The surface covered by the binder was a patchwork of loops, strands and short helical stretches, with aromatic side chains lying among charged ones. It belonged to a bacterial 3-keto-disaccharide hydrolase domain-containing protein, which a 65-residue minibinder met mainly through its first and third helices.

Target sequence: MLRSSLSLCLAFVVGSIAASSHAEEAPLNVPPAGYVALFNGKDLAGWRGGTTEDPQKRRDLSEEERAKKDKASVEDIHKHWTVENGELVNDGNGLYLTTDKDYGDFELLLEYKTVAKADSGIYLRGMPQVQIWDYTKEGGKWDRNADKGSGGLFNNPKGEPGQLPLVLADRPFGQWNTFKIQMVGENVTVHLNDKLVVDNAKMHNYFAKEKPVPAAGPIQLQTHGGEIRWKNVFLKELSAAK

Starting binder sequence: DDDEELDYDRAKGLLAQHKYELEVAKEAGDEEAEAKARRLLKRLKQRMRDELGYTDEEIKRESGM

A model of the two together, with the target as the first chain:
Amino acid sequence: MLRSSLSLCLAFVVGSIAASSHAEEAPLNVPPAGYVALFNGKDLAGWRGGTTEDPQKRRDLSEEERAKKDKASVEDIHKHWTVENGELVNDGNGLYLTTDKDYGDFELLLEYKTVAKADSGIYLRGMPQVQIWDYTKEGGKWDRNADKGSGGLFNNPKGEPGQLPLVLADRPFGQWNTFKIQMVGENVTVHLNDKLVVDNAKMHNYFAKEKPVPAAGPIQLQTHGGEIRWKNVFLKELSAAK
Amino acid sequence: DDDEELDYDRAKGLLAQHKYELEVAKEAGDEEAEAKARRLLKRLKQRMRDELGYTDEEIKRESGM
């Protein structure tokens, strides 16, 4: 008479070994503690297509108009944004990859890799942008200060803090660059490859120069005519003080 | 307003938008929308040259056209 009522051998024990804390390289697209992954490593879930457009105008659309626009935009990003071996790849075309969710105060981590003559940017709350470009003379943008490097708040007024990066911190093409970007209130701090390039500078409202940046808006990854690869795109929302 | 000076990010955004509109029009066989998108691209490329100092090579590279 065999009784195999093993119904209470709980599989929850497997989860407890997740406390291992030693010596392994961080897994691709797995966020550190306190962060979420904006890119899941597999598909474009959580993203839509966008361009440079005022977040307020988007809020003023009806739900029906917004849903129609978003559906068409999602179809477009799948033509130009792909996932290859856990890397998010843009072919240089299409709408900008834009988070469905809006974010207020945050710390953003990401890695990117470019080719010669590449140009891109990271929009914060829908505001252009933390600049990415080819810093070399051959890139042809020294007339726009590309010789100063990436990571500046490109659309800040000329001569204002953060408009130019403090140092050239870019790595050569084909190598991964790492950003750490903190936005609290209107102020942005940027590290590129662990070097401070923007030191707590006010980001200006691109769409309404007399107003502060909006309290919240999307993160966007710009397309601009050259292949760019992204990975390890992580965000930590910072608690608002009451 | 419509007379505002073009800057680099507005030009990039409009370029992306008009290329997207052109692709949609071509896929739909919508000749009127295709012609409109082509006119907007032509005007934008001219403004990029005249107002922002883009070279023809830069425009071709960035637009794919």
């Amino acid at each position: 008479m065999l009784r195999s009522s093993l119904s209470l051998c709980l599989a929850f024990v497997v989860g407890s070994i997740a406390a291992s804390s030693h010596a392994e390289e961080a897994p691709l697209n797995v966020p550190p503690a306190g962060y979420v992954a904006l890119f899941n490593g597999k598909d474009l879930a959580g993203w839509r297509g966008g361009t440079t457009e005022d977040p307020q105008k988007r809020r003023d659309l009806s739900e029906e108009e917004r849903a129609k626009k978003d559906k068409a935009s999602v179809e477009d990003i799948h033509k130009h944004w792909t996932v290859e071996n856990g890397e998010l790849v843009n072919d240089g075309n299409g709408l900008y990859l834009t988070t469905d969710k809006d974010y207020g105060d945050f710390e953003l981590l990401l890695e990117y890799k470019t080719v010669a003559k590449a140009d891109s940017g990271i929009y914060l709350r829908g505001m252009p942008q933390v600049q990415i470009w080819d810093y070399t003379k051959e890139g042809g943008k020294w007339d726009r200060n590309a010789d100063k490097g990436s990571g500046g708040l490109f659309n800040n007024p000329k001569g204002e803090p953060g408009q130019l990066p403090l140092v050239l911190a870019d790595r050569p093409f084909g190598q991964w660059n790492t950003f750490k970007i903190q936005m609290v209130g209107e102020n942005v701090t940027v590290h590129l490859n662990d070097k401070l390039v923007v030191d707590n500078a006010k980001m200006h409202n691109y769409f309404a120069k007399e107003k502060p940046v909006p309290a919240a808006g999307p993160i966007q990854l710009q397309t601009h005519g050259g292949e760019i690869r992204w990975k390890n795109v992580f965000l930590k929302e910072l608690s608002a003080a009451k | 307003d419509d007379d505002e000076e073009l800057d680099y990010d507005r030009a990039k955004g409009l370029l992306a938008q008009h290329k997207y509109e052109l692709e949609v029009a071509k896929e739909a066989g919508d000749e009127e929308a295709e012609a409109k998108a082509r006119r907007l691209l032509k005007r934008l490329k001219q403004r990029m040259r005249d107002e922002l100092g883009y070279t023809d090579e830069e425009i071709k590279r960035e637009s794919g056209m």

The structures were computed rather than measured, so every effect on binding is a prediction. Each candidate was made from, and compared with, the best design so far, called the reference. The starting binder held that role first.

With tyrosine in place of both Asp9 and Arg61, the first candidate was predicted to bind far less tightly. In the reference, binder Asp9 lay against target Pro128, Asn155 and Tyr206 and hydrogen-bonded to Gln129 and Asn155. Binder Arg61, on the third helix, rested against target Lys117. The candidate could not be placed reliably on the target, so its contacts were unknown and neither swap could be blamed alone.

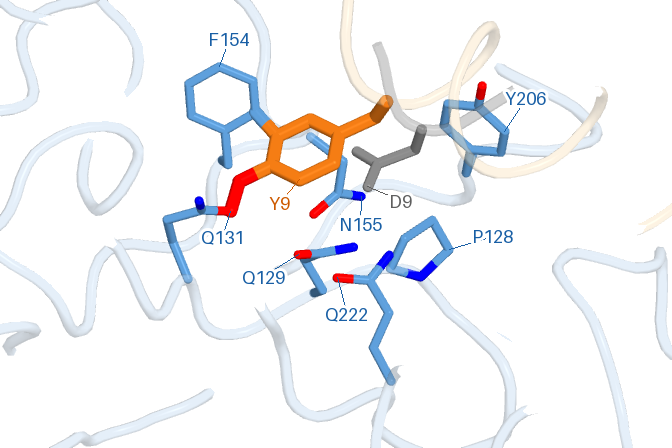
Tyrosine in place of binder Asp9 near target Pro128, Gln129, Asn155 and Tyr206, with the old side chain gray, the new one orange and target residues blue. Throughout, dashed lines are the polar contacts of just the one model drawn; the text counts only contacts that most of the models share.

The next candidate, with phenylalanine in place of Tyr20 and Tyr54 and lysine in place of Arg61, was classed as reducing predicted affinity. Binder Phe20 kept the contacts with target Asp76 and Leu95 and added Ala72 and Ser73, but neither Phe54 nor Lys61 found a lasting partner. The binder shifted, and its Lys12 and Glu27 lost their salt bridges to target Asp119 and Lys79. Those losses may have outweighed the added packing.

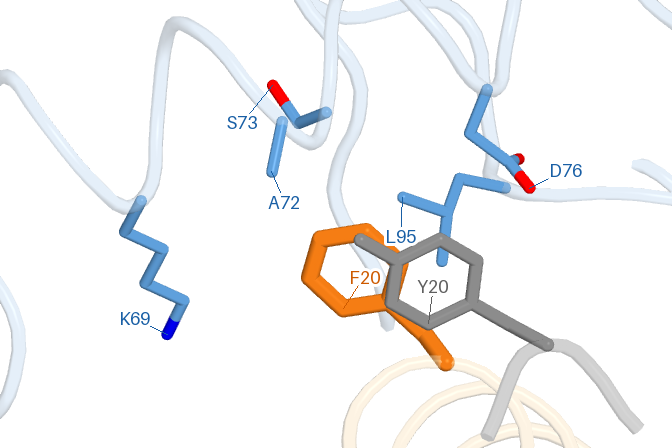
Phenylalanine in place of binder Tyr20, near target Ala72, Ser73, Asp76 and Leu95.

Tyrosine in place of Arg61 was then tried alone, and computed affinity worsened. The ring still lay against target Lys117, and an apparently unfavorable pairing of positive charges was gone, so the contacts did not explain the loss. The drop was smaller than in the first candidate, suggesting that tyrosine at binder position 9 had done harm of its own.

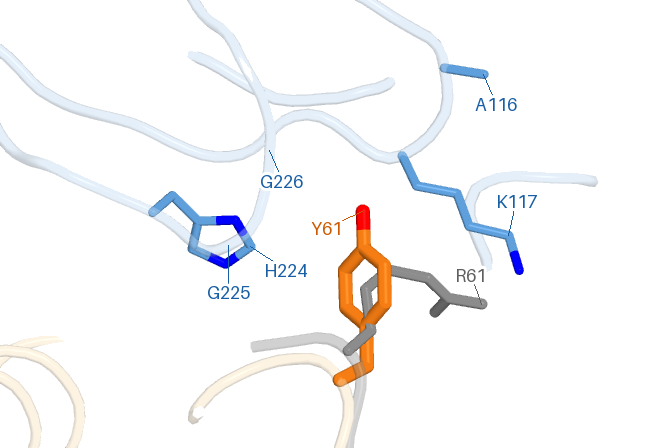
Tyrosine in place of binder Arg61, near target Ala116, Lys117 and His224.

A candidate with phenylalanine in place of Lys12 was expected to bind more weakly than the reference. On the first helix, the lysine had formed a salt bridge with target Asp119 and leaned on His224. Phenylalanine touched target Thr223 and His224 but offered the aspartate no charge, and binder Glu62 also lost its packing against His224. Nonpolar contact seemed a poor substitute for the ion pair.

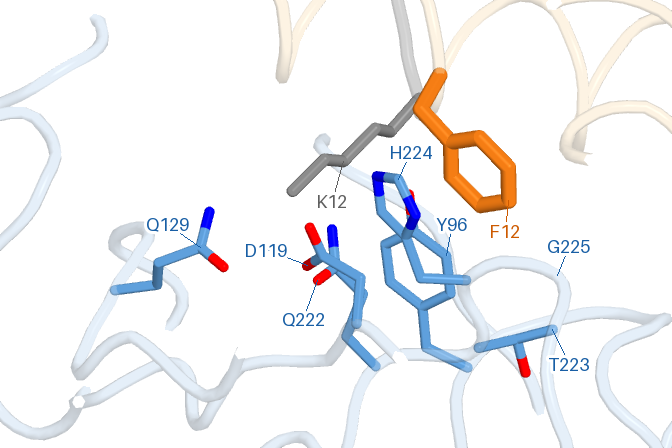
Phenylalanine in place of binder Lys12, near target Asp119, Thr223 and His224.

Owing to asparagine in place of Asp9, glutamine in place of Glu58 and valine in place of Glu62, the modelled interaction was severely undermined. Each swap removed a negative charge. In the reference, binder Glu58 and Glu62 paired with target Arg144 and Lys141, while Asp9 hydrogen-bonded to target Gln129 and Asn155. No dependable arrangement of the complex emerged, perhaps because polar attachments on both helices were disturbed at once.

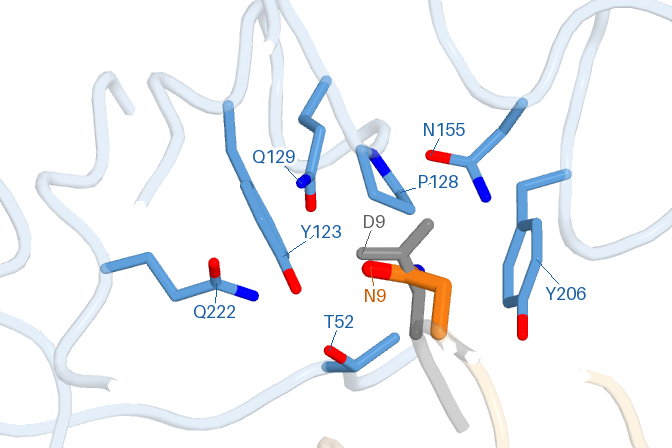
Asparagine in place of binder Asp9, near target Gln129, Asn155 and Tyr206.

The predicted effect of methionine in place of Ala16, arginine in place of Tyr20 and serine in place of Glu27 was a large reduction in binding. Along the binder's first helix, Ala16 had grazed target Thr51, Gly94, Leu95 and Tyr96, Tyr20 had covered target Asp76 and Leu95, and Glu27 had paired with target Lys79. Crowding at position 16 and loss of the other contacts were plausible causes, but the candidate's placement was too uncertain to tell.

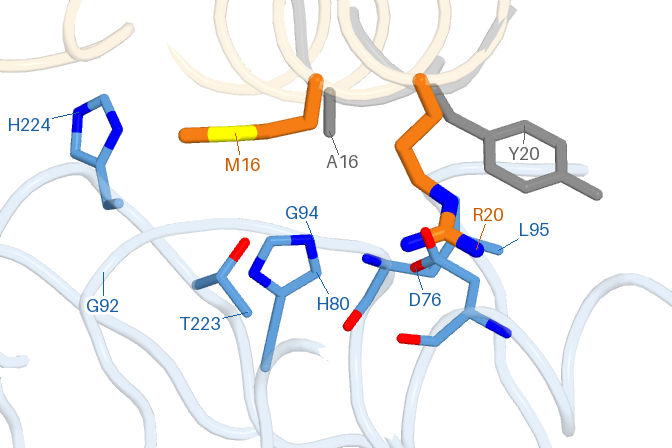
Arginine in place of binder Tyr20 and methionine in place of Ala16, laid onto the earlier design's pose near target Asp76, Gly94 and Leu95.

With tyrosine in place of Glu23, the binder appeared in the model to hold the target much less tightly. The glutamate had sat near target Asp76, a like charge. Tyrosine instead lay against target Lys79 and hydrogen-bonded to it, while binder Glu27 lost its salt bridge to that lysine. The ring may have displaced a more useful partner, although this hardly explained the size of the loss.

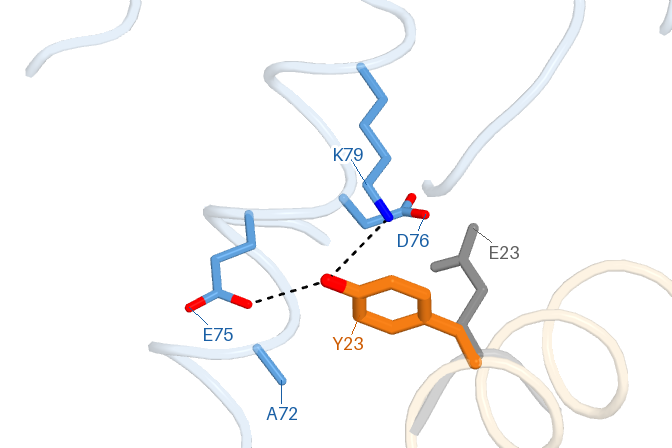
Tyrosine in place of binder Glu23, with the old binder laid onto the new pose near target Asp76 and Lys79.

The combination of aspartate in place of Arg10, arginine in place of Lys12 and aspartate in place of Glu62 was classed, by prediction, as strongly affinity-reducing. Binder Arg10 had bonded through its backbone to target Tyr206, while Lys12 and Glu62 had paired with target Asp119 and Lys141. Even swaps that preserve charge alter reach and geometry, and here they came with a charge reversal. Without a trustworthy model of the complex, the cause remained open.

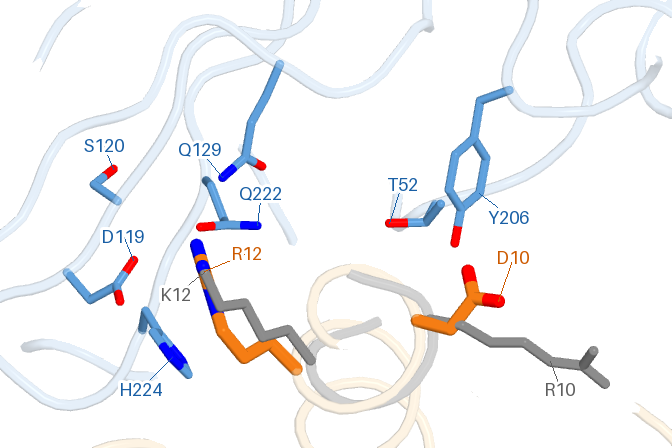
Arginine in place of binder Lys12 and aspartate in place of Arg10, laid onto the earlier design's pose near target Thr52, Asp119 and Tyr206.

Next came arginine in place of Glu23 and tyrosine in place of Glu62, and predicted affinity improved. Binder Arg23 turned the repulsion with target Asp76 into a salt bridge, although it also approached the positive Lys79. Binder Tyr62 hydrogen-bonded to target Lys141, replacing the earlier salt bridge, and lay against His224 and Gly225. Binder Arg61 gained a hydrogen bond to the backbone of target Ala116. Matching the charge of Asp76 was an appealing explanation, but neither swap was tested alone. Both were carried into the new reference.

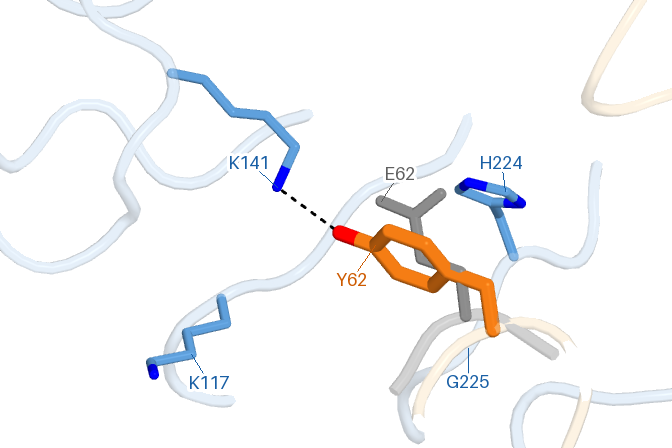
Tyrosine in place of binder Glu62, near target Lys141, His224 and Gly225.

Evaluated with leucine in place of Glu57 and arginine in place of Tyr62, the binder was predicted to bind far more weakly than this reference. Glu57 had only brushed target Lys117, and leucine made no consistent contact. Arg62 gave up target Lys141 for a salt bridge with Asp119 and hydrogen bonds to the backbones of Asp119 and Thr223, while binder Arg61 lost its bond to target Ala116. The new contacts looked favorable and did not account for the decline.

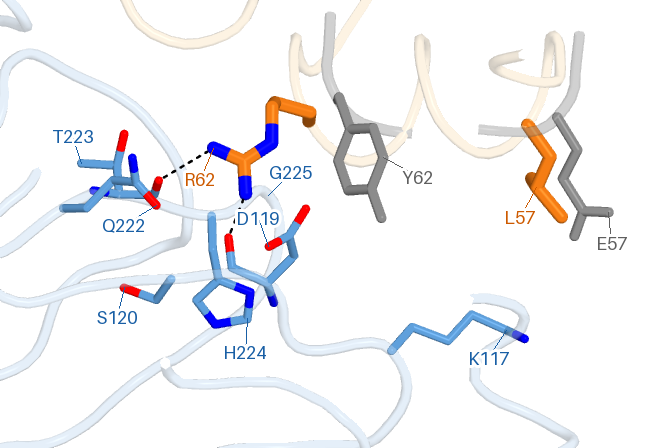
Arginine in place of binder Tyr62 and leucine in place of Glu57, near target Lys117, Asp119, Thr223 and His224.

Through glutamine in place of Val24, the computed interaction was reinforced. Valine had made no regular contact, and glutamine only skimmed target Ala72. Next door, binder Arg23 no longer lay against the like-charged target Lys79, although binder Arg61 lost its bond to target Ala116 and came close to the charge of Lys117. The benefit may therefore have been indirect. Gln24 was kept in the reference.

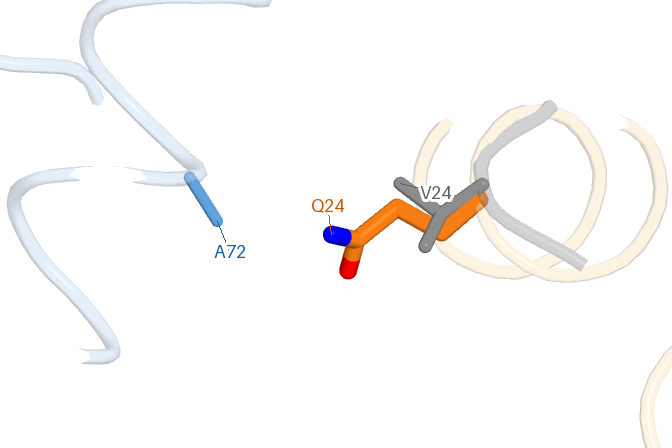
Glutamine in place of binder Val24, near target Ala72.

Judged against that reference, the expected effect of serine in place of Tyr8 and glutamate in place of both Lys12 and Arg61 was a steep fall in binding. Binder Tyr8 had rested on target Arg144 and Phe154, a surface that serine could scarcely cover. Glutamate at position 12 put a negative charge where lysine had paired with target Asp119. Either change could have outweighed any attraction between binder Glu61 and target Lys117, but the candidate settled into no convincing position.

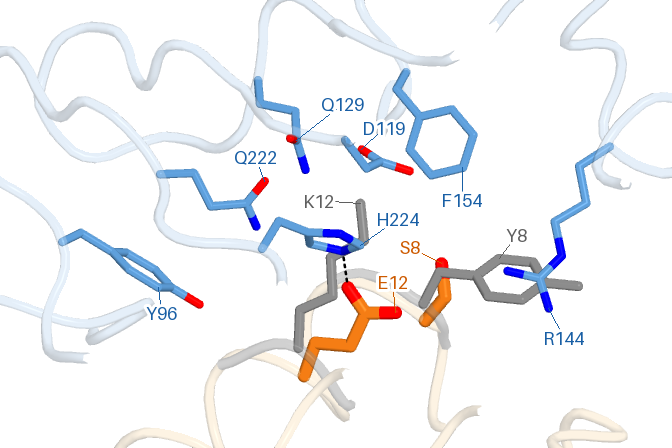
Glutamate in place of binder Lys12 and serine in place of Tyr8, near target Asp119, Arg144 and Phe154.

With glutamine in place of Glu58, the binder was predicted to bind about as tightly as before. By this stage the glutamate made only glancing contact with target Arg144, so there was probably little to lose. Glutamine hydrogen-bonded to the backbone of target Gly140, and binder Tyr54 and Tyr62 picked up contacts, without evident benefit. The swap was not retained.

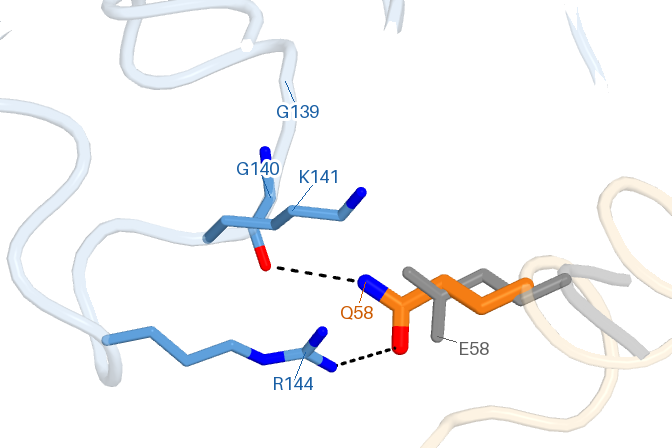
Glutamine in place of binder Glu58, near target Gly140, Lys141 and Arg144.

A candidate bearing arginine in place of Ala16, leucine in place of Gln17 and phenylalanine in place of Tyr62 was classed as sharply lowering modelled affinity. Arg16 kept alanine's contact with target Tyr96 and added hydrogen bonds to Thr223 and the backbone of Gly92. Leu17 and Phe62, however, lacked the polar groups that had bonded to target Thr51 and Lys141. Those lost bonds, or the bulk at position 16, might have been responsible.

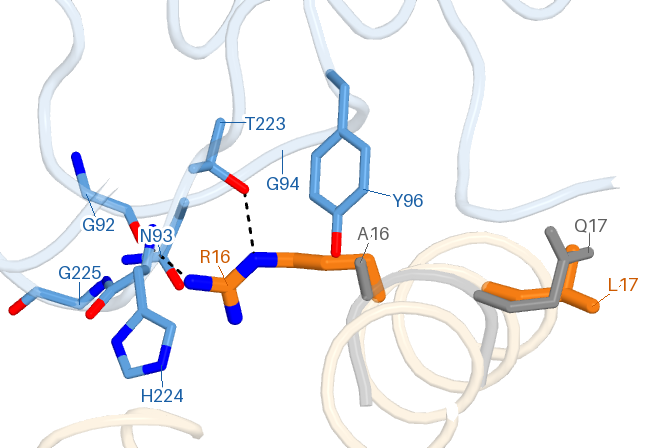
Arginine in place of binder Ala16 and leucine in place of Gln17, near target Gly92, Tyr96 and Thr223.

Methionine was put in place of both Asp9 and Arg10, with phenylalanine in place of Ser63, and computed affinity improved. Met9 gave up aspartate's hydrogen bonds but nestled among target Pro128, Gln129, Phe154, Asn155 and Tyr206. Met10 kept the backbone bond to target Tyr206 and added packing against that ring and Thr52. Flexible, nonpolar side chains plausibly suited this partly aromatic patch. Phe63 had no persistent target contact, though its contribution could not be separated from theirs.

Elsewhere, binder Glu4 gained a salt bridge to target Lys57 and Tyr8 a hydrogen bond to target Asp119, while binder Gly13 lost its backbone bond to target Tyr96. All three swaps passed into the reference.

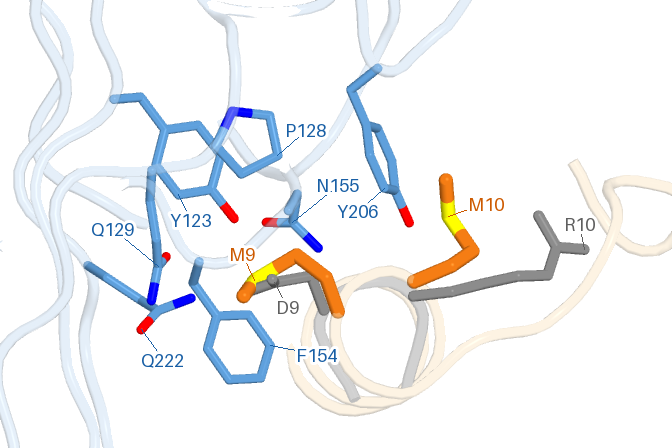
Methionine in place of binder Asp9 and Arg10, near target Pro128, Phe154, Asn155 and Tyr206.

Tested with arginine in place of Tyr62 alone, the binder was expected to bind more weakly than the reference. The tyrosine now hydrogen-bonded to target Asp143 and lay against both Asp143 and Arg144. Arginine formed a salt bridge with target Asp143 and bonded to the backbone of Gly140, but it also approached the positive Arg144. Meanwhile, binder Arg61 lost its own salt bridge to Asp143 and its packing against Gly140. The neighboring binder arginines seemed to compete for the same partners, and Tyr62 stayed.

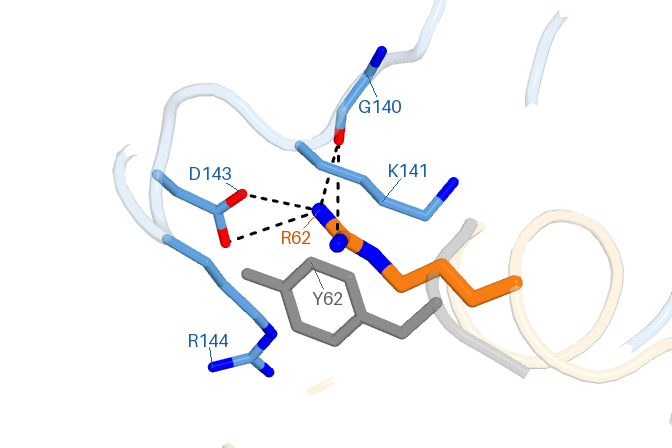
Arginine in place of binder Tyr62, near target Gly140, Asp143 and Arg144.

The best design overall was therefore the one that had acquired Met9, Met10, Arg23, Gln24, Tyr62 and Phe63. Its interface was modelled with confidence, and it was predicted to bind far better than the starting binder.

Final binder sequence: DDDEELDYMMAKGLLAQHKYELRQAKEAGDEEAEAKARRLLKRLKQRMRDELGYTDEEIKRYFGM

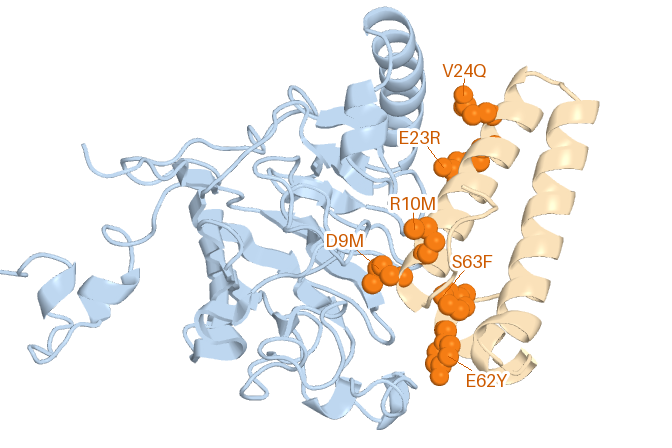
The whole final complex, with the target pale blue, the binder pale orange and the side chains that differ from the start as orange spheres.

The predictions favored a binder whose first helix carried most of the interface. Near its beginning, they favored aromatic Tyr8 and flexible, nonpolar Met9 and Met10 around target Phe154 and Tyr206, followed by positive Lys12 facing target Asp119. Farther along, the preferred design had small Ala16 against target Tyr96, polar Gln17 beside target Thr51 and aromatic Tyr20 over target Leu95. Binder Arg23 and Glu27 complemented the charges of target Asp76 and Lys79, and glutamine was preferred to valine at position 24. On the third helix, Arg61 and Tyr62 shared the target loop around Asp143.

Single swaps argued against phenylalanine at binder position 12, tyrosine at 23 or 61, and arginine at 62. Tyrosine at 9 and long side chains at 16 also looked unfavorable, although these preferences, like several of those above, rested on grouped swaps. Above all, the predictions disfavored new contacts that came at the expense of a neighbor's existing salt bridge.